An aspartate in an acidic loop of the target lay at the heart of the modelled site, where both chains of an antibody Fv reached it, with helices flanking the loop. The target was a SAP domain-containing protein from Pseudonocardiaceae, possibly just one domain of it. All structures and outcomes described here were computed, and none was tested experimentally.

Target sequence: MPEFEHIASGRRMTASGAEVEAAYEADGEWQRVQEPVKLTPKQQLQADAVALGLETEGTADELKARIGERLAVLREQAAELDIDGEDLSTVELAAAVDAALAK

Starting Fv: VH: EVQLVESGGGLVQPGGSLRLSCAASGFTYDDYPRHWVRQAPGKGLEWVASIRFEDGKTSYADSVKGRFTISADTSKNTAYLQMNSLRAEDTAVYYCARRQGSFDIGNVGFAYWGQGTLVTVSS VL: DIQMTQSPSSLSASVGDRVTITCRASQSIGNRLAWYQQKPGKAPKLLIYSASTLQSGVPSRFSGSRSGTDFTLTISSLQPEDFATYYCQQKEFRTLIITFGQGTKVEIK

Here is the predicted structure of the unmutated complex.
């Protein structure tokens, strides 16, 4: 349900319906609360692939396989670099390896 | 926003089995490792087990090795804790937890916790 | 195995008091330490990570520090909502192994 935030106080109100929403948006004392963009499972895999420097084309299964192969390389690199990466996500691990290699 | 939800708790006799689930709500793919932490009534927090979703690497506290098995179904963003050979001392609220995800690898704390599910082991 | 020894096990204090809680690691853990607050019937809430970094949304009266293997959580001016139990937590280097301290119950007089 759409939420609006009073700019001066931070108070939130829920409003639904085109006329009610338009009234809040026109009121200079309120602003619409923006929700983060939600990604589908495949779109999230594509975002992970981009973050890992990988091609984004193909099926979700092909994306998972491509990411998995990259992960195997990253785990070997992390071991050689003595990175505390055992509890990281794949994208966090890649960033840690990249940062270490850049030094 | 990710929320963790535990389920599967209940009353069980000593020697019995239960399977707990930890699901991320919504449709967000999330391969962050999952952690089970339990708390017996009136007692402190005790880490139980962890799993990495990508390769299934697991780790267990000594108190549960050989009896508990952590697993994951990444297609459902869900981790499981299979608890076998339950004992009275396993009675606890079981929490699922996860790191908040940051590029500061020194951030070992869990920012996301579920509400917990109660497991009671008694005759 | 790395053990975390937390002290005191409980304390009573008045609103406005400075409160300190200590965790000692049995061996070096660097800054791989977090502090949590837990109220009855609720999941723990992360307060501090990396030994001294304040989690977003946590009041600035909370702070953490490290001296070698000794870690301290400080509440500079205790408030009524700070009545809770506090835990430290470590993670062993390059593992998934985690240890919590035994907890410190803070009671308001």
């Amino acid at each position: 349900m759409p939420e609006f935030e009073h700019i001066a106080s931070g108070r939130r109100m829920t409003a639904s319906g085109a006329e009610v929403e338009a009234a809040y948006e026109a009121d200079g004392e309120w602003q619409r609360v923006q929700e983060p963009v939600k990604l589908t499972p495949k779109q999230q895999l594509q975002a992970d692939a981009v973050a890992l420097g990988l091609e984004t084309e193909g099926t979700a299964d092909e994306l998972k396989a491509r990411i998995g192969e990259r992960l195997a390389v990253l785990r070997e690199q992390a071991a050689e670099l003595d990175i505390d990466g055992e509890d990281l996500s794949t994208v966090e691990l890649a960033a840690a390896v990249d940062a270490a290699l850049a030094k | 926003e990710v929320q963790l939800v535990e389920s599967g708790g209940g009353l069980v006799q000593p020697g019995g089995s239960l399977r707990l689930s930890c699901a991320a709500s919504g449709f967000t793919y999330d391969d962050y490792p999952r952690h089970w932490v339990r708390q017996a009534p009136g007692k402190g927090l005790e880490w139980v087990a962890s799993i990495r979703f990508e390769d299934g690497k697991t780790s267990y506290a000594d108190s549960v090795k050989g009896r508990f098995t952590i697993s994951a179904d990444t297609s459902k963003n869900t981790a499981y804790l299979q608890m076998n050979s339950l004992r009275a001392e396993d009675t606890a609220v079981y929490y699922c937890a996860r790191r908040q995800g940051s590029f500061d690898i020194g951030n070992v704390g869990f920012a996301y916790w579920g509400q917990g599910t109660l497991v009671t082991v008694s005759s | 195995d790395i053990q975390m020894t937390q002290s005191p096990s409980s304390l009573s204090a008045s609103v406005g008091d400075r409160v300190t809680i200590t965790c000692r690691a049995s061996q070096s853990i660097g800054n791989r330490l977090a502090w949590y607050q837990q109220k009855p019937g609720k999941a723990p809430k992360l307060l501090i990570y990396s030994a001294s970094t304040l989690q977003s949304g946590v009041p600035s009266r909370f702070s953490g520090s490290r001296s070698g293997t000794d870690f301290t959580l400080t509440i500079s001016s205790l408030q009524p909502e700070d009545f809770a139990t506090y835990y430290c937590q470590q993670k062993e280097f390059r593992t998934l192994i985690i240890t919590f301290g035994q907890g410190t119950k803070v009671e308001i007089k």

HC and LC mark residues of the binder's heavy and light chains, each numbered sequentially. At the start, HC P33, HC R99, LC K91 and LC L96 surrounded that aspartate, target D87. Each design was compared with its parent, the best design up to that point.

The first design combined HC D31Y in CDR-H1 with HC E54V in CDR-H2, and predicted binding was weaker. HC D31 had packed on target S89 and hydrogen-bonded to T90, while HC E54 lay against target L71. Both carboxylates were removed, but the variant could not be placed reliably and neither replacement could be singled out.

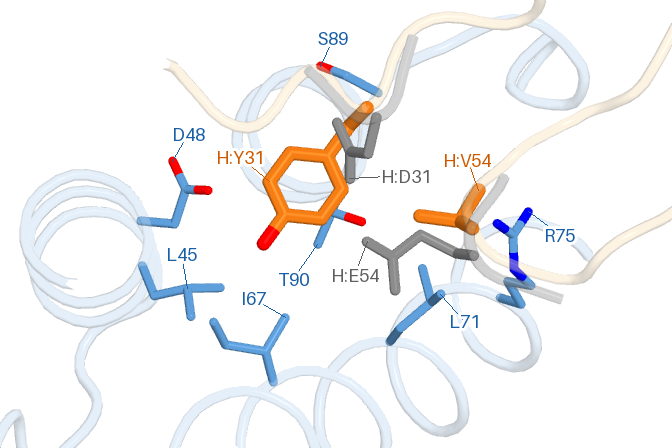
HC D31Y and E54V near target L71, R75, S89 and T90, with old side chains gray, new ones orange and target residues blue. Dashes in these pictures mark polar contacts in a single prediction; the text counts only contacts that most of the models share.

HC P33A, in CDR-H1, left predicted binding about the same. The proline had rested on target D87, whereas alanine kept no consistent contact. The pose shifted, with LC L96 reaching target E86 and HC F103 leaving target V91 and E92. The starting design remained the parent.

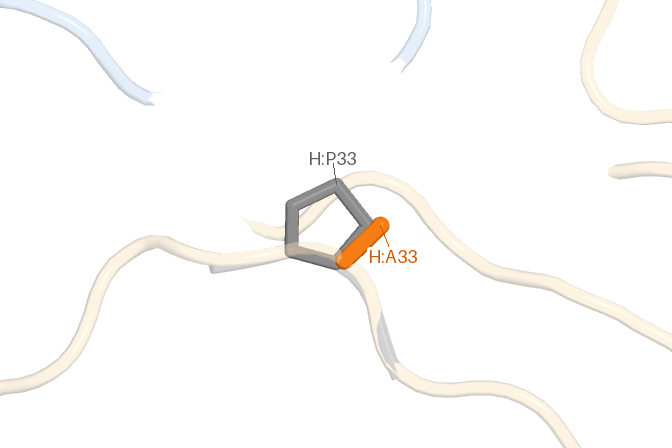
HC P33A, with no target residue near enough to be drawn.

In CDR-H3, HC I105Y was computed to be neutral and was not kept. Tyrosine preserved the isoleucine's packing on target L88 and extended to A96, and LC L96 met target E86. The position apparently had room for a ring but gained little from one.

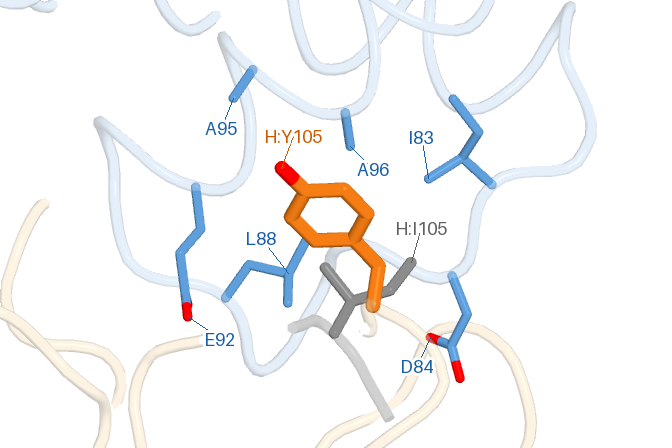
HC I105Y among target L88, E92, A95 and A96.

HC Y32R together with HC S102E was expected to hurt. In CDR-H1, HC Y32 had packed on target S89 and E92, and in CDR-H3, HC S102 had made a backbone hydrogen bond to E92. No dependable pose emerged. Losing the ring or adding an acid near target E92 could each have been responsible.

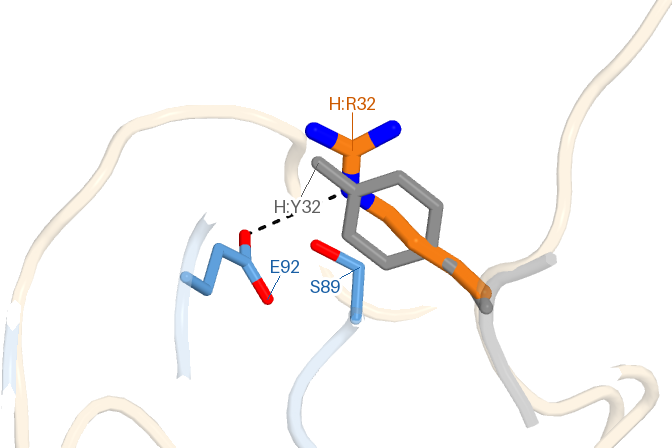
HC Y32R beside target S89 and E92.

LC F93N, in CDR-L3, was computed to be unfavorable. The phenylalanine had lain against target D82 and D84, and the variant's placement was uncertain. Although those neighbors were acidic, a broad ring seemed to cover the loop better than a small polar amide.

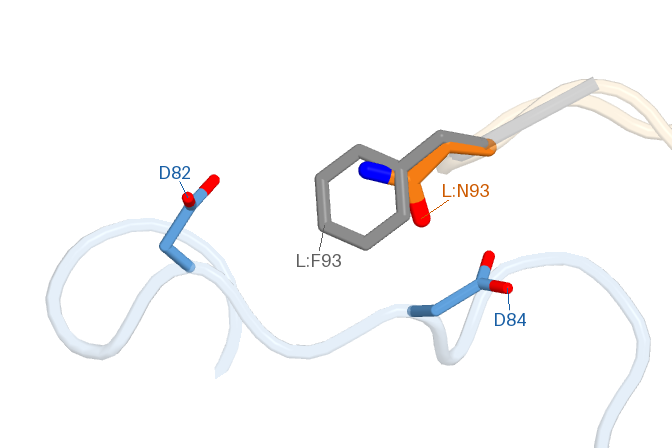
LC F93N beside target D82 and D84.

With HC K57L in CDR-H2, predicted binding was weaker. The lysine had formed a salt bridge with target E86, which leucine cannot do. The variant had no reliable pose, but the loss of charge pairing was a plausible cause.

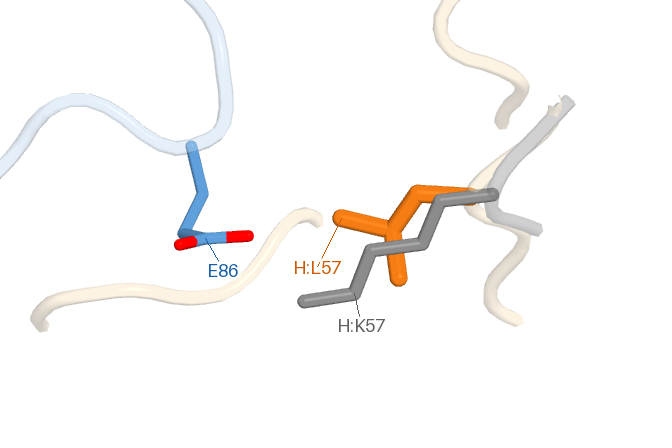
HC K57L next to target E86.

The pair HC F27W and HC G101P was computed to be strongly favorable. In CDR-H1, HC F27 had only grazed target L39, and tryptophan made no lasting contact. In CDR-H3, glycine and proline alike just brushed target E92.

The pose, however, shifted. HC Y32 gained a hydrogen bond to target E92, LC R32 a salt bridge with target D84, and LC L96 packing on target E86, while LC K91 lost its bridge to target D87. Proline restricts the backbone and tryptophan adds bulk, so either may have acted by shaping a loop, but their effects were not separated. This design became the parent.

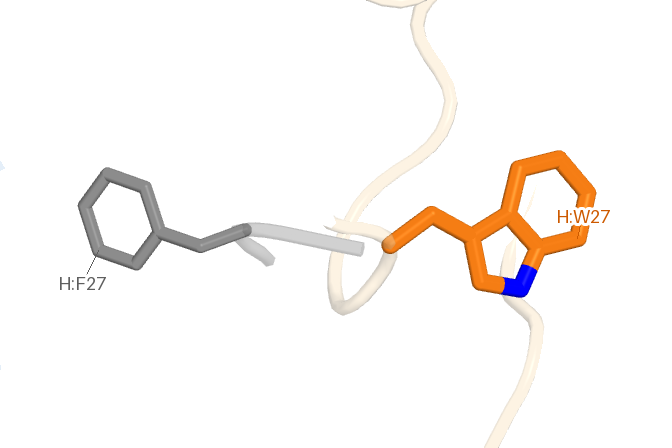
HC F27W, with no target residue within drawing range.

LC K91R, in CDR-L3, made no appreciable difference to predicted binding and was not retained. Arginine kept the lysine's salt bridge with target D84 and packing on D87, and also bridged to D87, while LC R94 lost touch with target A79. Either positive side chain appeared adequate.

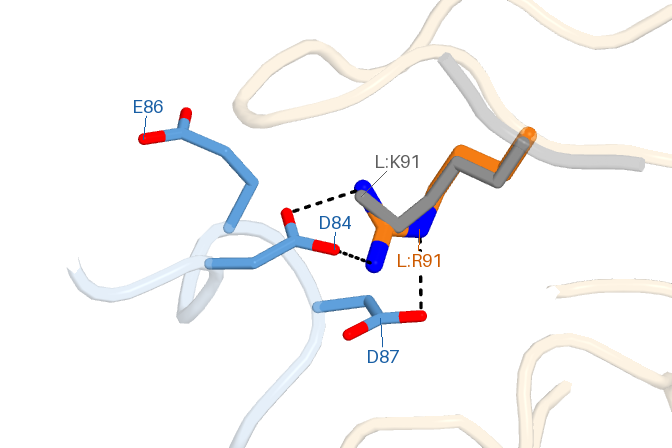
LC K91R near target D84, E86 and D87.

Combining HC V108I with LC R94G was expected to hurt. The CDR-H3 residue barely reached target D87 as either valine or isoleucine. In CDR-L3, LC R94 had packed on target A79, D82, I83 and D84 and formed a salt bridge with D82, whereas glycine kept only the backbone hydrogen bond to D84. The missing arginine was the likelier cause, though it was not tested alone.

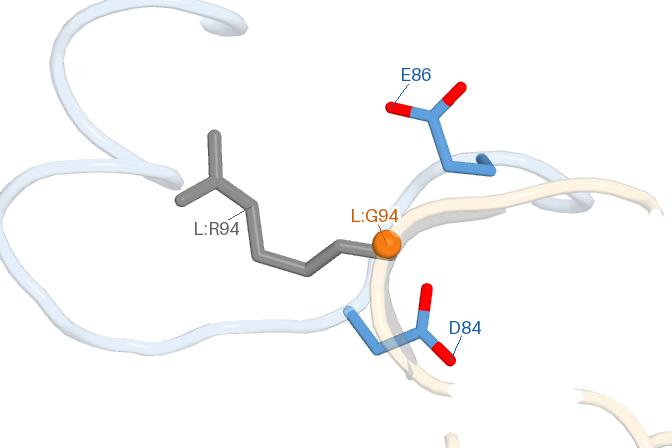
LC R94G near target D84 and E86.

HC T28F, in CDR-H1, was expected to help. Both threonine and phenylalanine packed on target P41, so no new partner explained the gain. Aromatic rings often sit well against proline, and the larger nonpolar face may have fitted better. The replacement was carried into the new parent.

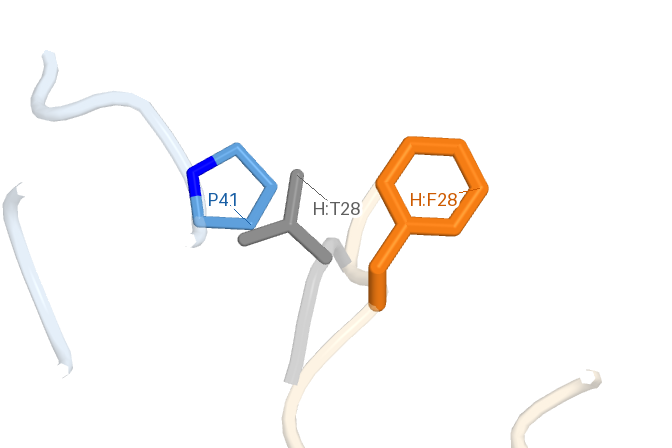
HC T28F against target P41.

On this parent, HC P33A was computed to be neutral and was not adopted. Packing on target D87 gave way to a backbone hydrogen bond, which alanine can donate and proline cannot. HC H35 also hydrogen-bonded to target D87, while HC R99 lost its salt bridge to it and LC K91 its packing. The exchanges seemed to cancel.

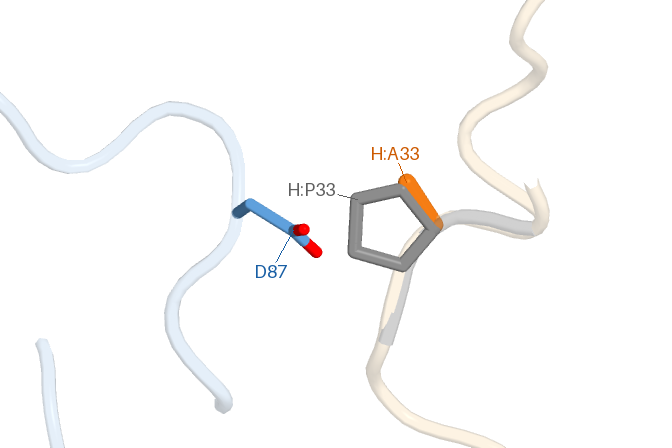
HC P33A beside target D87.

When HC P33A was paired with LC K91R, predicted binding was essentially unchanged. The alanine backbone and HC H35 again bonded to target D87 as the HC R99 bridge disappeared. LC R91 held the bridge to target D84, but neither it nor LC L96 packed on D87. Two individually neutral replacements offered nothing more together.

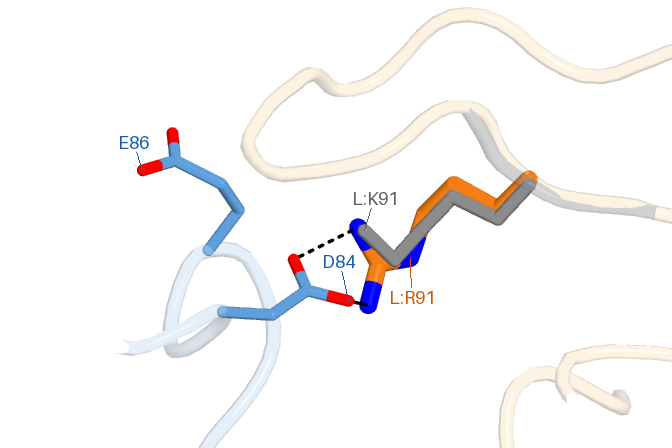
LC K91R near target D84 and E86.

HC P33A with HC I105V was expected neither to help nor to hurt. The contacts around target D87 rearranged as they had with alanine alone on this parent. The shorter valine only skimmed target D84, L88 and A96, suggesting that close packing on L88 contributed little.

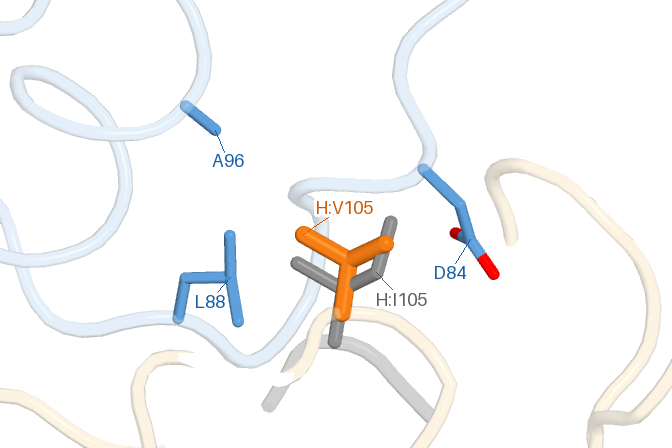
HC I105V near target D84, L88 and A96.

HC R52L, in CDR-H2, made predicted binding much weaker. The arginine had engaged target E86 through a salt bridge and a hydrogen bond to its backbone, and had packed on target R75 despite their like charges. The variant could not be positioned with confidence. Any relief from repulsion was presumably outweighed by losing the hold on target E86.

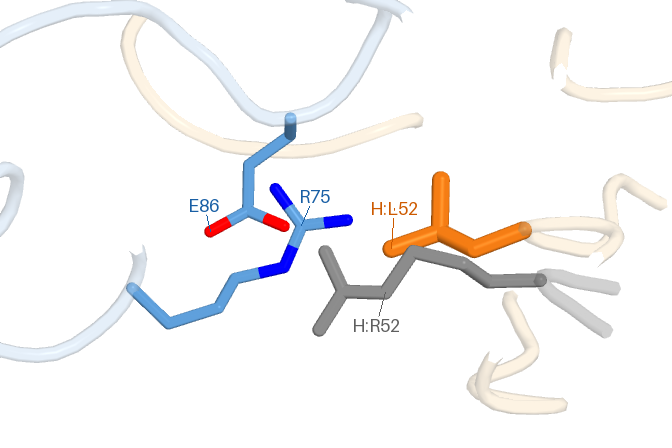
HC R52L near target R75 and E86.

The CDR-L3 replacements LC F93V and LC T95R were computed to be strongly unfavorable together. LC F93 had covered target D82 and D84, and LC T95 had lightly touched target D84 and E86. No trustworthy pose was found. The result agreed with a preference for the ring at LC position 93, although the bulky arginine may also have contributed.

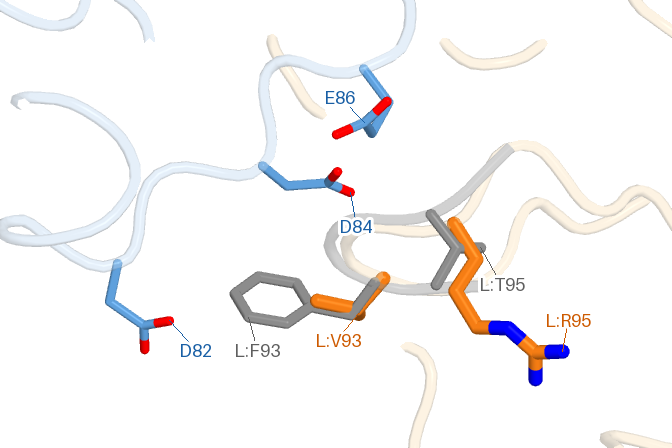
LC F93V and T95R near target D82, D84 and E86.

HC E54H, in CDR-H2, was computed to be unfavorable. Histidine still packed on target L71 but lacked the salt bridge that glutamate made with target R75 in this parent. New packing of HC D31 on target T90 did not compensate. Together with the earlier valine design, this suggested a preference for an acid here.

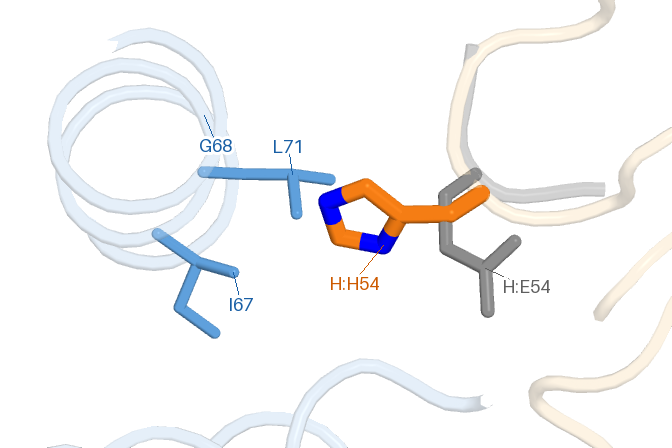
HC E54H near target I67, G68 and L71.

Predicted binding held level with HC Y29W in CDR-H1, and the parent was retained. Tryptophan kept the packing on target L45 but lost the tyrosine's hydrogen bond to target D48. That bond may have been worth little, or the larger ring may have offset it.

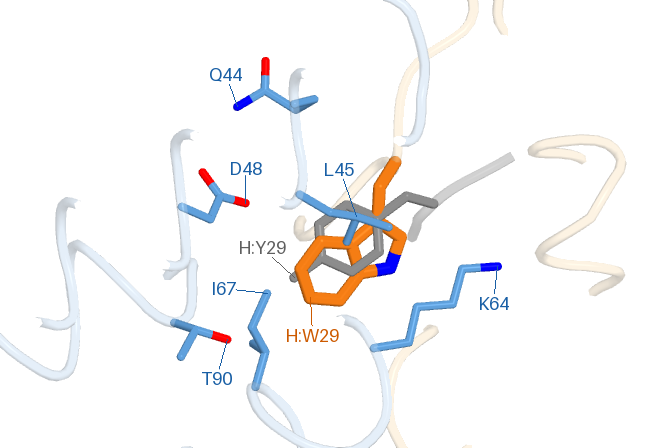
HC Y29W near target Q44, L45 and D48.

HC P33R combined with HC R99H was expected to hurt severely. HC P33 had packed on target D87, and HC R99, in CDR-H3, had bridged to target D87 and E92. The variant's pose was unresolved. Arginine may have crowded a position that tolerated alanine, and the shorter, mostly neutral histidine may have failed to pair with the acids; the two effects could not be separated.

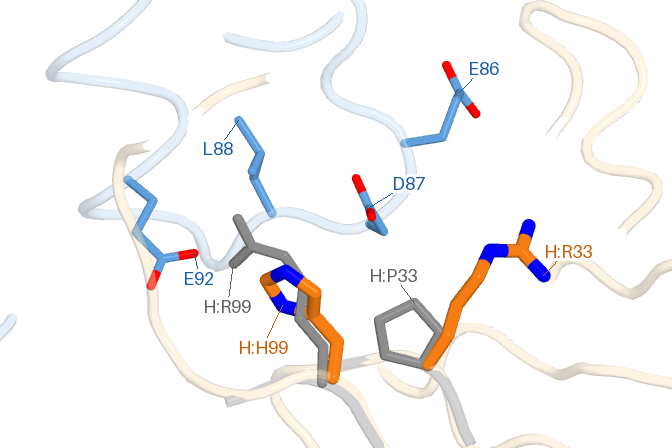
HC P33R and R99H near target E86, D87, L88 and E92.

The best design overall carried HC F27W, T28F and G101P. Its predicted binding was much stronger than that of the starting Fv, and its interface was modelled with moderate confidence.

Final Fv: VH: EVQLVESGGGLVQPGGSLRLSCAASGWFYDDYPRHWVRQAPGKGLEWVASIRFEDGKTSYADSVKGRFTISADTSKNTAYLQMNSLRAEDTAVYYCARRQPSFDIGNVGFAYWGQGTLVTVSS VL: DIQMTQSPSSLSASVGDRVTITCRASQSIGNRLAWYQQKPGKAPKLLIYSASTLQSGVPSRFSGSRSGTDFTLTISSLQPEDFATYYCQQKEFRTLIITFGQGTKVEIK

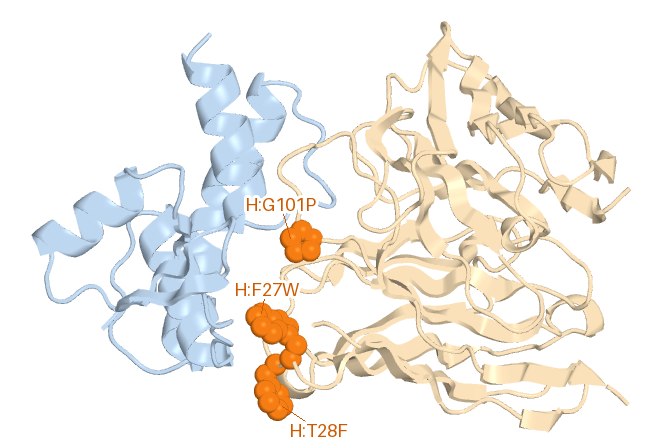
The final complex, with the target pale blue, the binder pale orange and side chains differing from the start as orange spheres.

The predictions favored positive side chains facing the target's acids, most clearly HC R52 and K57 at target E86. LC R94 at target D82, LC R32 and K91 at target D84, and HC R99 at target D87 and E92 followed that pattern on less direct evidence. Target R75 favored an acid at HC 54. Aromatic rings were preferred at HC 28, against target P41, and LC 93, over target D82 and D84, and HC W27 and P101 were favored as a pair.

There was latitude for alanine at HC 33, tryptophan at HC 29, arginine at LC 91 and nonpolar or aromatic residues of varied size at HC 105. The predictions argued against removing the charges paired with target E86 and R75, shrinking LC F93, or assuming that an added arginine would help simply because the site was acidic.